Nanobody substitutions against aconitate hydratase B

The surface in question is a mostly helical patch, with an adjoining loop, on aconitate hydratase B from Gammaproteobacteria. The target sequence may represent just one domain of the enzyme.

Target: MLKEYRKHVAERAAEGIAPKPLDANQMAALVELLKNPPAGEEEFLLDLLTNRVPPGVDEAAYVKAGFLAAVAKGEAKSPLLTPEKAIELLGTMQGGYNIHPLIDALDDAKLAPIAAKALSHTLLMFDNFYDVEESESR

Starting nanobody: QVQLQESGGGLVQAGGSLRLSCAASGSISGIVLTGWYRQAPGKEREFVAAIRRGGLTEYADSVKGRFTISRDNAKNTVYLQMNSLKPEDTAVYYCAVLVRNDRVSNYWGQGTQVTVSS

This is the structural model for those sequences.
């Protein structure tokens, strides 16, 4: 996955265009790599997780939100992510997959401040997102 | 369903104070977060302040230290105390709630106008 995606990034950069975001299969592969990072790949894995996943209603976003929720609950582990960082990243998502995990985090004393801040801004983002979400939430 | 009624807006001189109220009615037991948002003419709606069940608060940087959000559980009302008001605070202020029951939903009030004159 990483070698192929690096090649893709380089090809797109040569054309002056952004790389394609990860699909759901690539995101699932990224999750396994985040749990057991190859030496020297740590920054690239975090960059992919943070910046190369569709933030909305794509299946890749669902996979990302599920993994971040599991990290926040202590059900999954990555040497690269704290539960606090997982909640922060959930807060950057726009498609609604982040909402239940963020609400669950309100019950955890150390995560609750981060989750409350994220949810306050998520309400605002939902207004900007409703046309796409209403179509798909049926 | 949740119904929200904002009140307390008006005209005030710079440096003055107002207190906004957001009264909630209906199926209110599932409210997990209440927030204040504002929209100035020609601008997008922006976050102002929020309070969660349990009392934790968050503020936008532009209002921190000047605005205070609080809740009266007996009245199902959230307040926004706005001190040291500036002309830049002029906007329609909206109350919003996040509700978790079987599903997650949000509800918005109709807004109250705040005008700060110099």
């Amino acid at each position: 996955m990483l070698k192929e995606y690096r090649k893709h990034v380089a090809e797109r950069a040569a054309e002056g265009i952004a790389p394609k975001p990860l699909d759901a299969n690539q995101m699932a592969a990224l999750v396994e790599l985040l749990k057991n990072p190859p030496a020297g790949e740590e920054e690239f894995l975090l960059d992919l997780l943070t910046n190369r996943v569709p933030p909305g209603v794509d299946e890749a976003a669902y996979v990302k939100a599920g993994f971040l929720a599991a990290v926040a609950k202590g059900e999954a582990k990555s040497p690269l992510l704290t539960p606090e960082k997982a909640i922060e990243l959930l807060g950057t998502m726009q498609g609604g997959y982040n909402i239940h995990p963020l609400i669950d985090a309100l019950d955890d004393a150390k995560l609750a401040p981060i989750a409350a801040k994220a949810l306050s801004h998520t309400l605002l983002m939902f207004d900007n997102f409703y046309d796409v979400e209403e179509s798909e939430s049926r | 369903q949740v119904q929200l009624q904002e009140s307390g807006g008006g005209l005030v001189q710079a440096g003055g104070s107002l207190r906004l109220s957001c009264a909630a009615s209906g199926s209110i037991s599932g409210i997990v977060l209440t927030g204040w948002y504002r929209q100035a003419p020609g601008k997008e709606r922006e976050f102002v302040a929020a309070i969660r069940r349990g009392g934790l608060t968050e503020y936008a940087d532009s209002v921190k230290g000047r605005f205070t959000i609080s809740r009266d559980n007996a009245k199902n009302t959230v307040y926004l105390q706005m001190n040291s008001l500036k002309p830049e605070d002029t906007a329609v202020y909206y109350c919003a709630v996040l509700v978790r029951n079987d599903r997650v939903s949000n509800y918005w009030g109709q807004g109250t106008q705040v005008t700060v004159s110099s």

All structures and binding outcomes here are computed, and none has been measured. Residues are numbered sequentially along each chain, without an antibody scheme, and substitutions always belong to the nanobody. Each design is built from and compared with the reference, the best design so far. The first reference is the starting nanobody, which has no reliable bound pose and hence no assignable contacts.

Design 1. What does E58Q/L98D do, removing a negative charge from CDR2 and adding one to CDR3? Prediction: The pair is expected to reduce affinity. Binding geometry stays uncertain. Aspartate may be a poor replacement for a hydrophobic side chain, but its effect cannot be separated from that of Q58.

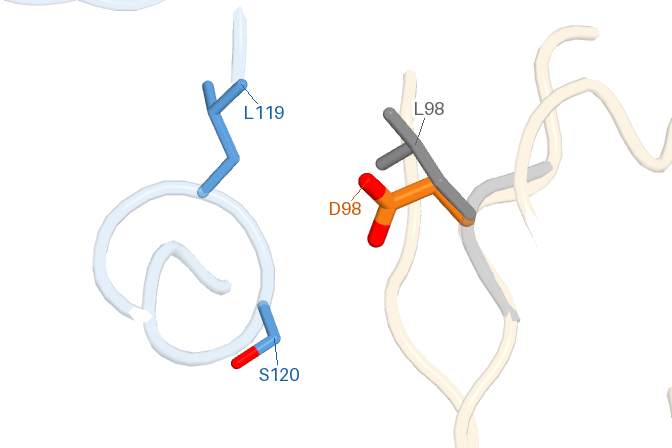
L98D near target L119 and S120, old binder overlaid on the new pose, with the old side chain gray, the new one orange and target residues blue. In every panel, a dashed line is a polar contact in that particular model; some don't hold up in repeat predictions, and the text doesn't count them.

Design 2. How does E58R/L98I fare, reversing the charge at 58 while keeping 98 hydrophobic? Prediction: It is computed to be unfavorable. No dependable pose emerges, so contacts offer no explanation.

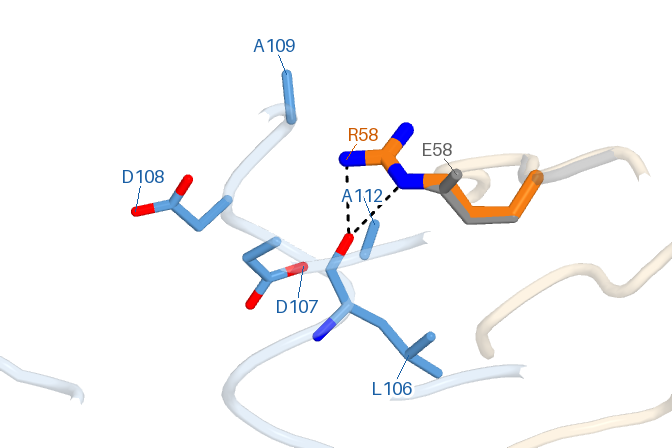
E58R near target L106, D107, D108, A109 and A112, old binder overlaid on the new pose.

Design 3. What follows from L56G/V97P/R100G, which strips side chains from CDR2 and CDR3 and introduces a proline? Prediction: These substitutions are predicted to destabilize the complex. The nanobody remains unplaced. Glycine offers little packing surface and proline constrains the backbone, so either could contribute.

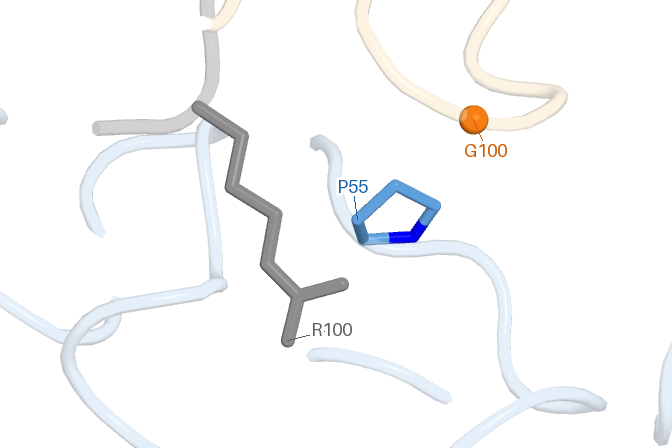
R100G near target P55, old binder overlaid on the new pose.

Design 4. What about R100I alone, exchanging a long cationic side chain in CDR3 for a branched hydrophobic one? Prediction: It is expected to hurt. Although the pose is unresolved, this single substitution suggests that arginine's charge, reach or hydrogen bonding is useful.

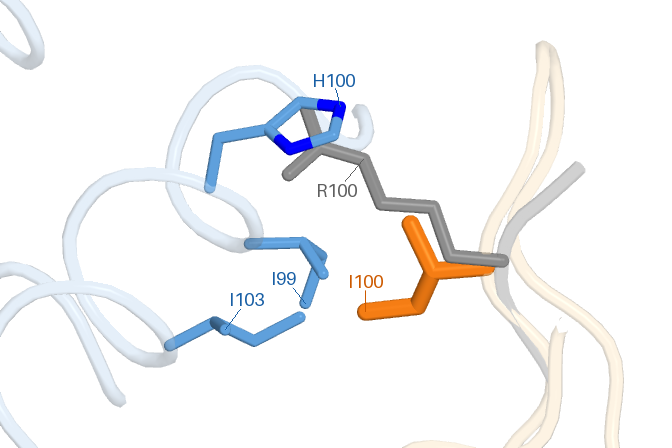
R100I near target I99, H100 and I103, old binder overlaid on the new pose.

Design 5. How does CDR3 respond to L98A/R100E, a truncation plus a charge reversal? Prediction: The combination is predicted to be damaging. There is still no trustworthy pose. Losing arginine may matter, as in design 4, but A98 could share the blame.

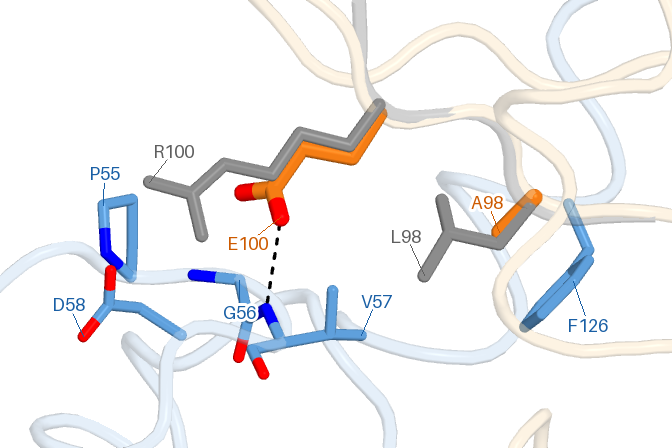
R100E/L98A with target P55, G56, V57, D58 and F126, old binder overlaid on the new pose.

Design 6. What if E58V/R100Y replaces charges in CDR2 and CDR3 with a small hydrophobe and an aromatic ring? Prediction: Affinity is expected to fall. The binding mode stays undefined, and since R100 is lost too, this says little about valine itself.

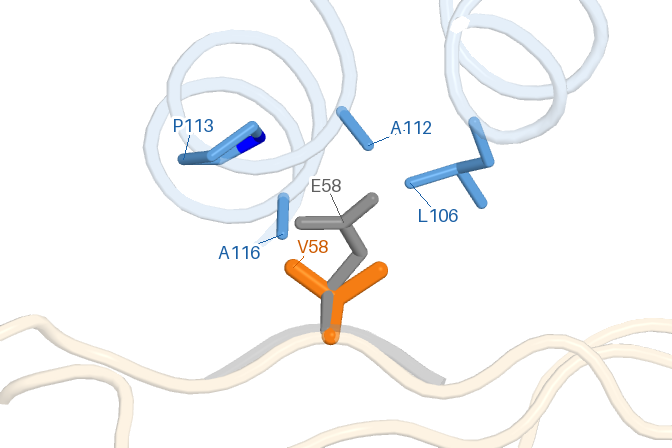
E58V near target L106, A112, P113 and A116, old binder overlaid on the new pose.

Design 7. What is the effect of V32W, a much larger side chain in CDR1? Prediction: It is computed to be unfavorable. Tryptophan may be too bulky here, though no reliable structure is available to show a clash.

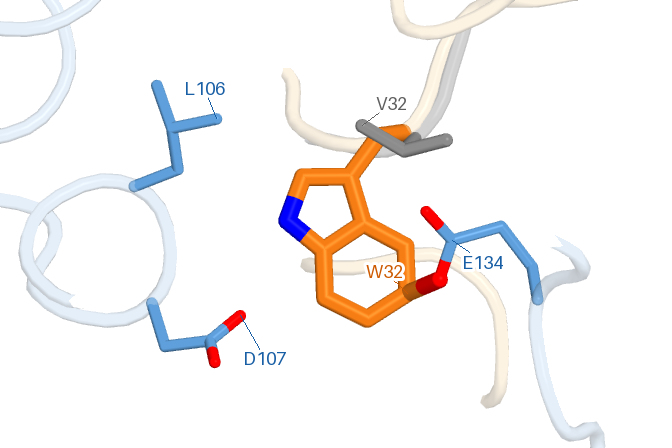
V32W near target L106, D107 and E134, old binder overlaid on the new pose.

Design 8. What does L98A do by itself, with R100 intact? Prediction: Shortening this CDR3 leucine is expected to hurt. The pose remains doubtful, but every design replacing L98 has fared worse, suggesting that its hydrophobic size and shape matter.

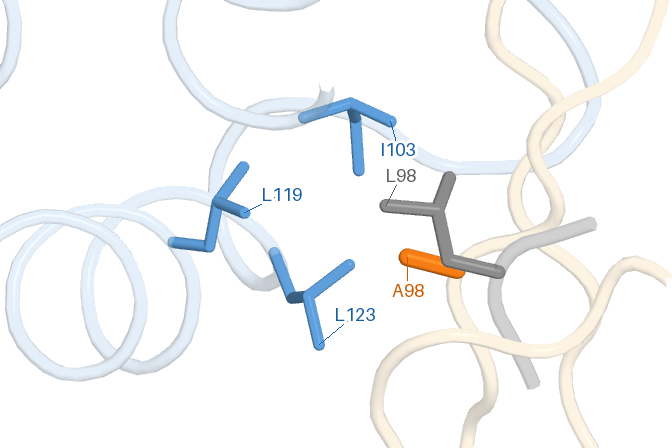
L98A with target I103, L119 and L123.

Design 9. How does L56W/R100W perform, placing tryptophans in CDR2 and CDR3? Prediction: It is predicted to destabilize the complex. The added aromatic surface yields no settled interface, and neither substitution can be singled out.

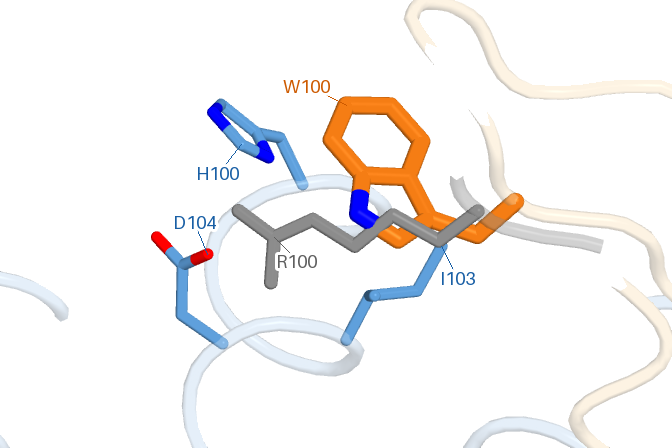
R100W with target H100, I103 and D104.

Design 10. What comes of E58Y/V97M/V104K, with a ring in CDR2 and longer side chains, one cationic, in CDR3? Prediction: The set is expected to reduce affinity. Without a credible pose, the cause is unclear.

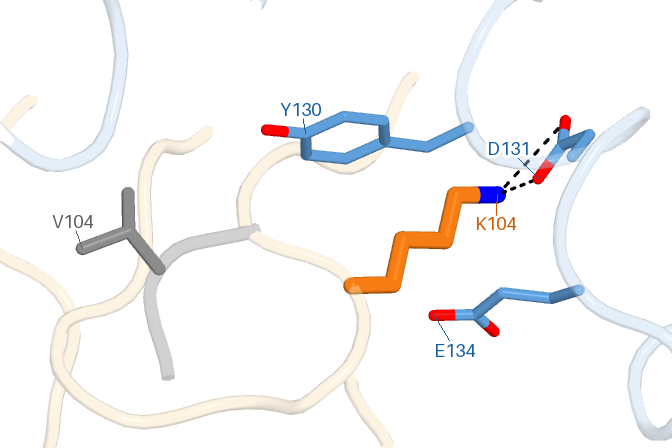
V104K near target Y130, D131 and E134, old binder overlaid on the new pose.

Design 11. What about V104M/N106T, lengthening one CDR3 hydrophobe and swapping a nearby amide for a hydroxyl? Prediction: This is computed to be unfavorable. Placement is again uncertain. Designs 10 and 11 both remove V104, but neither isolates its role.

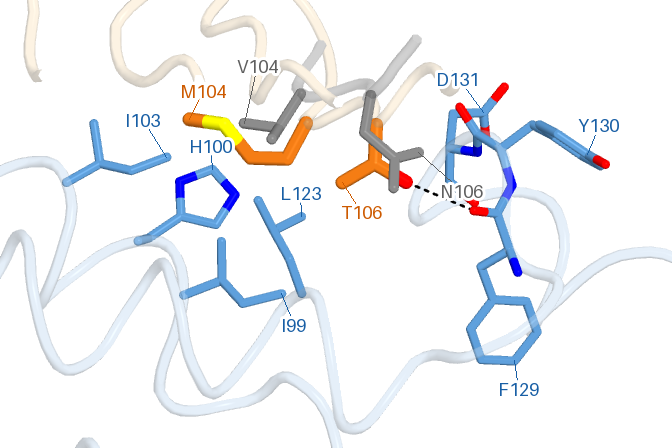
V104M/N106T with target I99, H100, I103, L123, F129, Y130 and D131.

Design 12. How does L33S/A50Q/R100K fare, making CDR1 and CDR2 more polar while keeping CDR3's positive charge? Prediction: It is predicted to be damaging. No firm pose appears, and the accompanying substitutions leave open whether lysine can stand in for arginine.

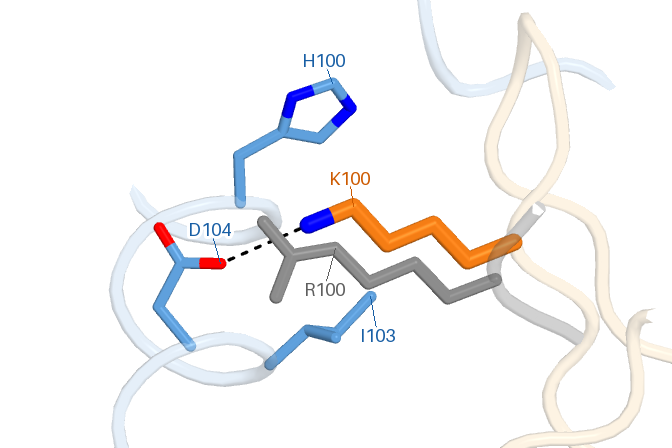
R100K with target H100, I103 and D104.

Design 13. What does L56I/E58V/S105Y do, putting branched hydrophobes in CDR2 and a ring in CDR3? Prediction: It is expected to enhance affinity and becomes the reference. A credible pose now appears: I56 rests on target P113, V58 on target A116 and K117, and Y105 on target F129. Nonpolar packing in both loops may anchor the nanobody, with valine suiting the target's alanine and the hydrocarbon stem of its lysine. V58 also appeared in design 6, so its surroundings seem to matter, and no single substitution earns the credit.

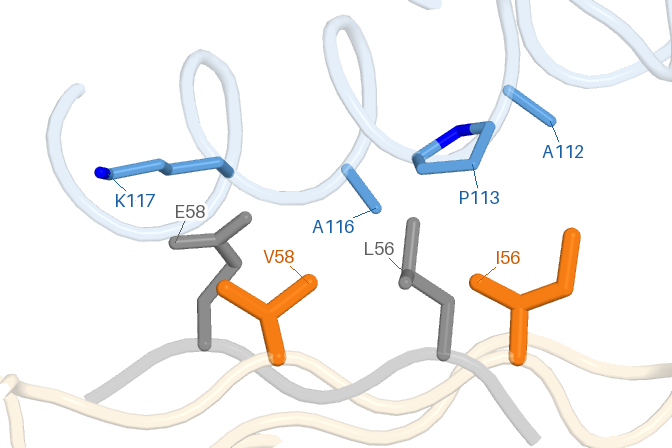
E58V/L56I with target A112, P113, A116 and K117.

Design 14. In the reference, L33 of CDR1 contacts target L119, and Y105 contacts target F129. What happens with L33F/Y105P? Prediction: The pair is predicted to destabilize the complex severely. The defined pose is lost. Phenylalanine may crowd the target helix, or proline may distort CDR3 while removing its aromatic contact.

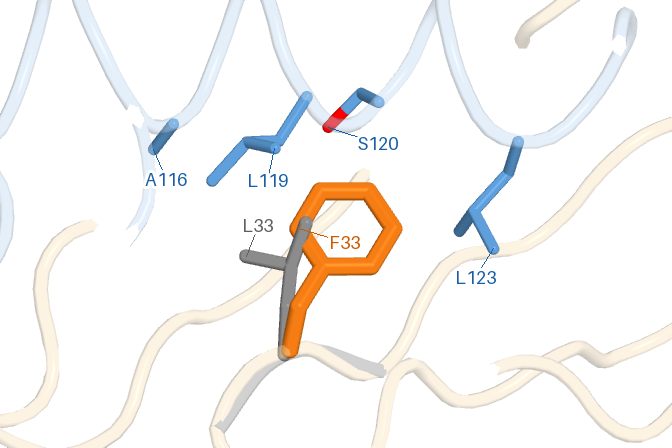
L33F with target A116, L119, S120 and L123, variant overlaid on the earlier pose.

Design 15. In CDR3, R103 grazes target D131, E133 and E134, while Y105 meets target F129. N106 lies against target L123 and hydrogen-bonds to the target's F126 backbone. What does R103G/Y105F/N106L do? Prediction: It is predicted to be tolerated, with little net change, and the reference stays. G103 brushes target D131 and V132, and F105 shifts to target Y130. L106 contacts target L123 and F126 and forms a backbone-to-backbone hydrogen bond with target F129. However, framework Y37 and W108 lose their packing against target L123, so gains and losses may cancel.

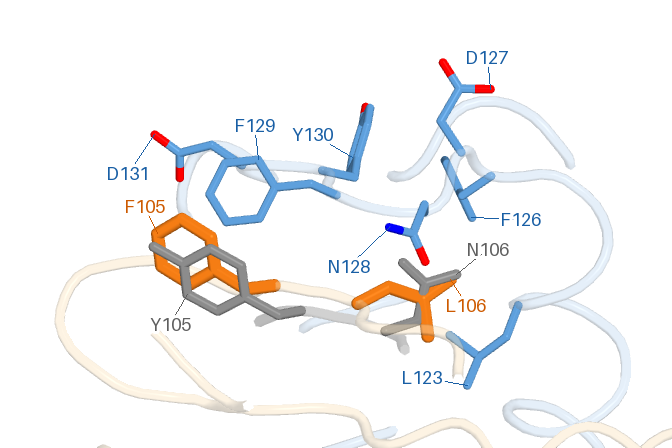
N106L/Y105F with target L123 and F126 through D131.

Design 16. R52 in CDR2 hydrogen-bonds to the backbone of target L106 and lies against target L106 and A112. What is the effect of R52N? Prediction: It is predicted to be advantageous and is carried forward. Asparagine keeps the hydrogen bond but gives up the packing. I56 now reaches target A112, and R100 meets target H100. The shorter side chain probably supplies the useful polar contact while letting the nanobody settle closer.

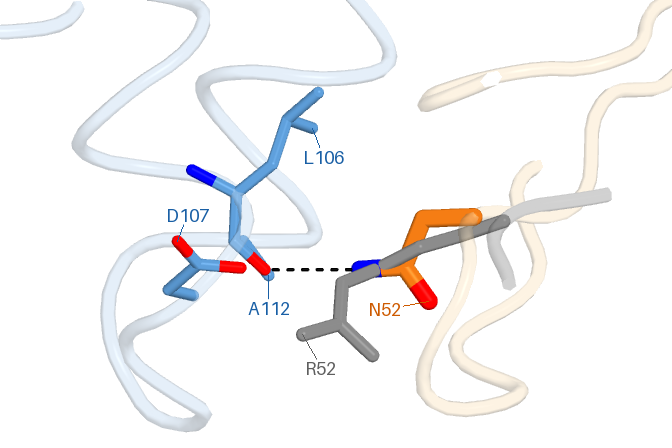
R52N with target L106, D107 and A112.

Design 17. L33 now touches target A116 and L119, and I56 touches target A112 and P113. How does L33V/I56F fare, shrinking one and enlarging the other? Prediction: It is expected to reduce affinity sharply. The nanobody no longer docks reliably. Valine may fall short of the helix, or phenylalanine may not fit beside the target's proline. Design 14 also points toward L33, but neither tests it alone.

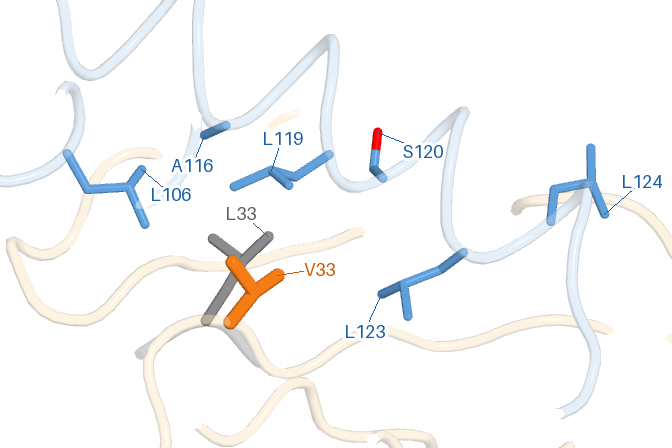
L33V with target L106, A116, L119, S120, L123 and L124.

Design 18. Neither G54 nor T57 in CDR2 makes a persistent target contact. What does G54K/T57A do? Prediction: It is expected to help and becomes the reference. K54 hydrogen-bonds to the backbone of target D107, while A57 stays out of contact. Framework F47 now leans on target K117, the Y59 backbone hydrogen-bonds to that same lysine, and R100 bonds to the target's H100 backbone. Lysine's reach plausibly adds an anchor, although A57 could contribute indirectly.

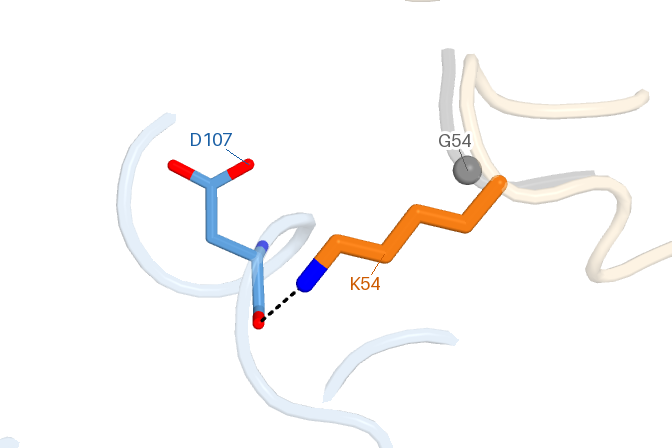
G54K with target D107.

Design 18 is the best overall, carrying R52N/G54K/L56I/T57A/E58V/S105Y. It is predicted to bind far better than the starting nanobody, with moderate confidence in the modelled interface.

Final nanobody: QVQLQESGGGLVQAGGSLRLSCAASGSISGIVLTGWYRQAPGKEREFVAAINRKGIAVYADSVKGRFTISRDNAKNTVYLQMNSLKPEDTAVYYCAVLVRNDRVYNYWGQGTQVTVSS

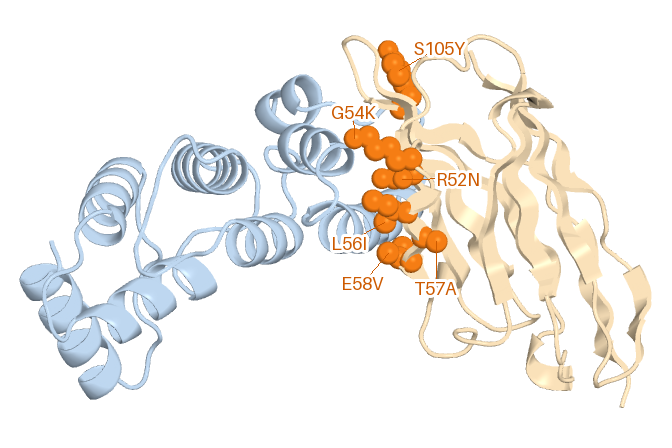
The final complex, with the target pale blue, the binder pale orange and side chains that differ from the start as orange spheres.

For this target, the predictions favor a hydrophobic center of medium-sized aliphatic side chains. Nanobody V32, L33, L98 and V104 together cover target I99, I103, L106, A116, L119 and L123. Branched I56 and V58 cover target A112, P113, A116 and K117. Framework Y37, R45, F47 and W108 extend the packing across target K117, S120, L123 and L124, with N106 also meeting target L123. Y105 belongs to the favorable set in design 13 but has no clear final contact.

Around that center, the predictions favor hydrogen-bond donors and positive charge. N52, K54 and Y37 bond to the target backbone at L106, D107 and S120, respectively. R100 hydrogen-bonds to target H100 and forms a salt bridge with target D104, which may explain why every design replacing it fares worse. R103 pairs with target D131 and E134, although design 15 suggests it is less essential.

The clearest substitutions to avoid are V32W, L98A and R100I, each predicted to hurt alone in the starting nanobody, where the pose is uncertain. Resizing L33, adding aromatic bulk at 56 and placing proline in CDR3 also look risky, though that evidence comes only from combined substitutions.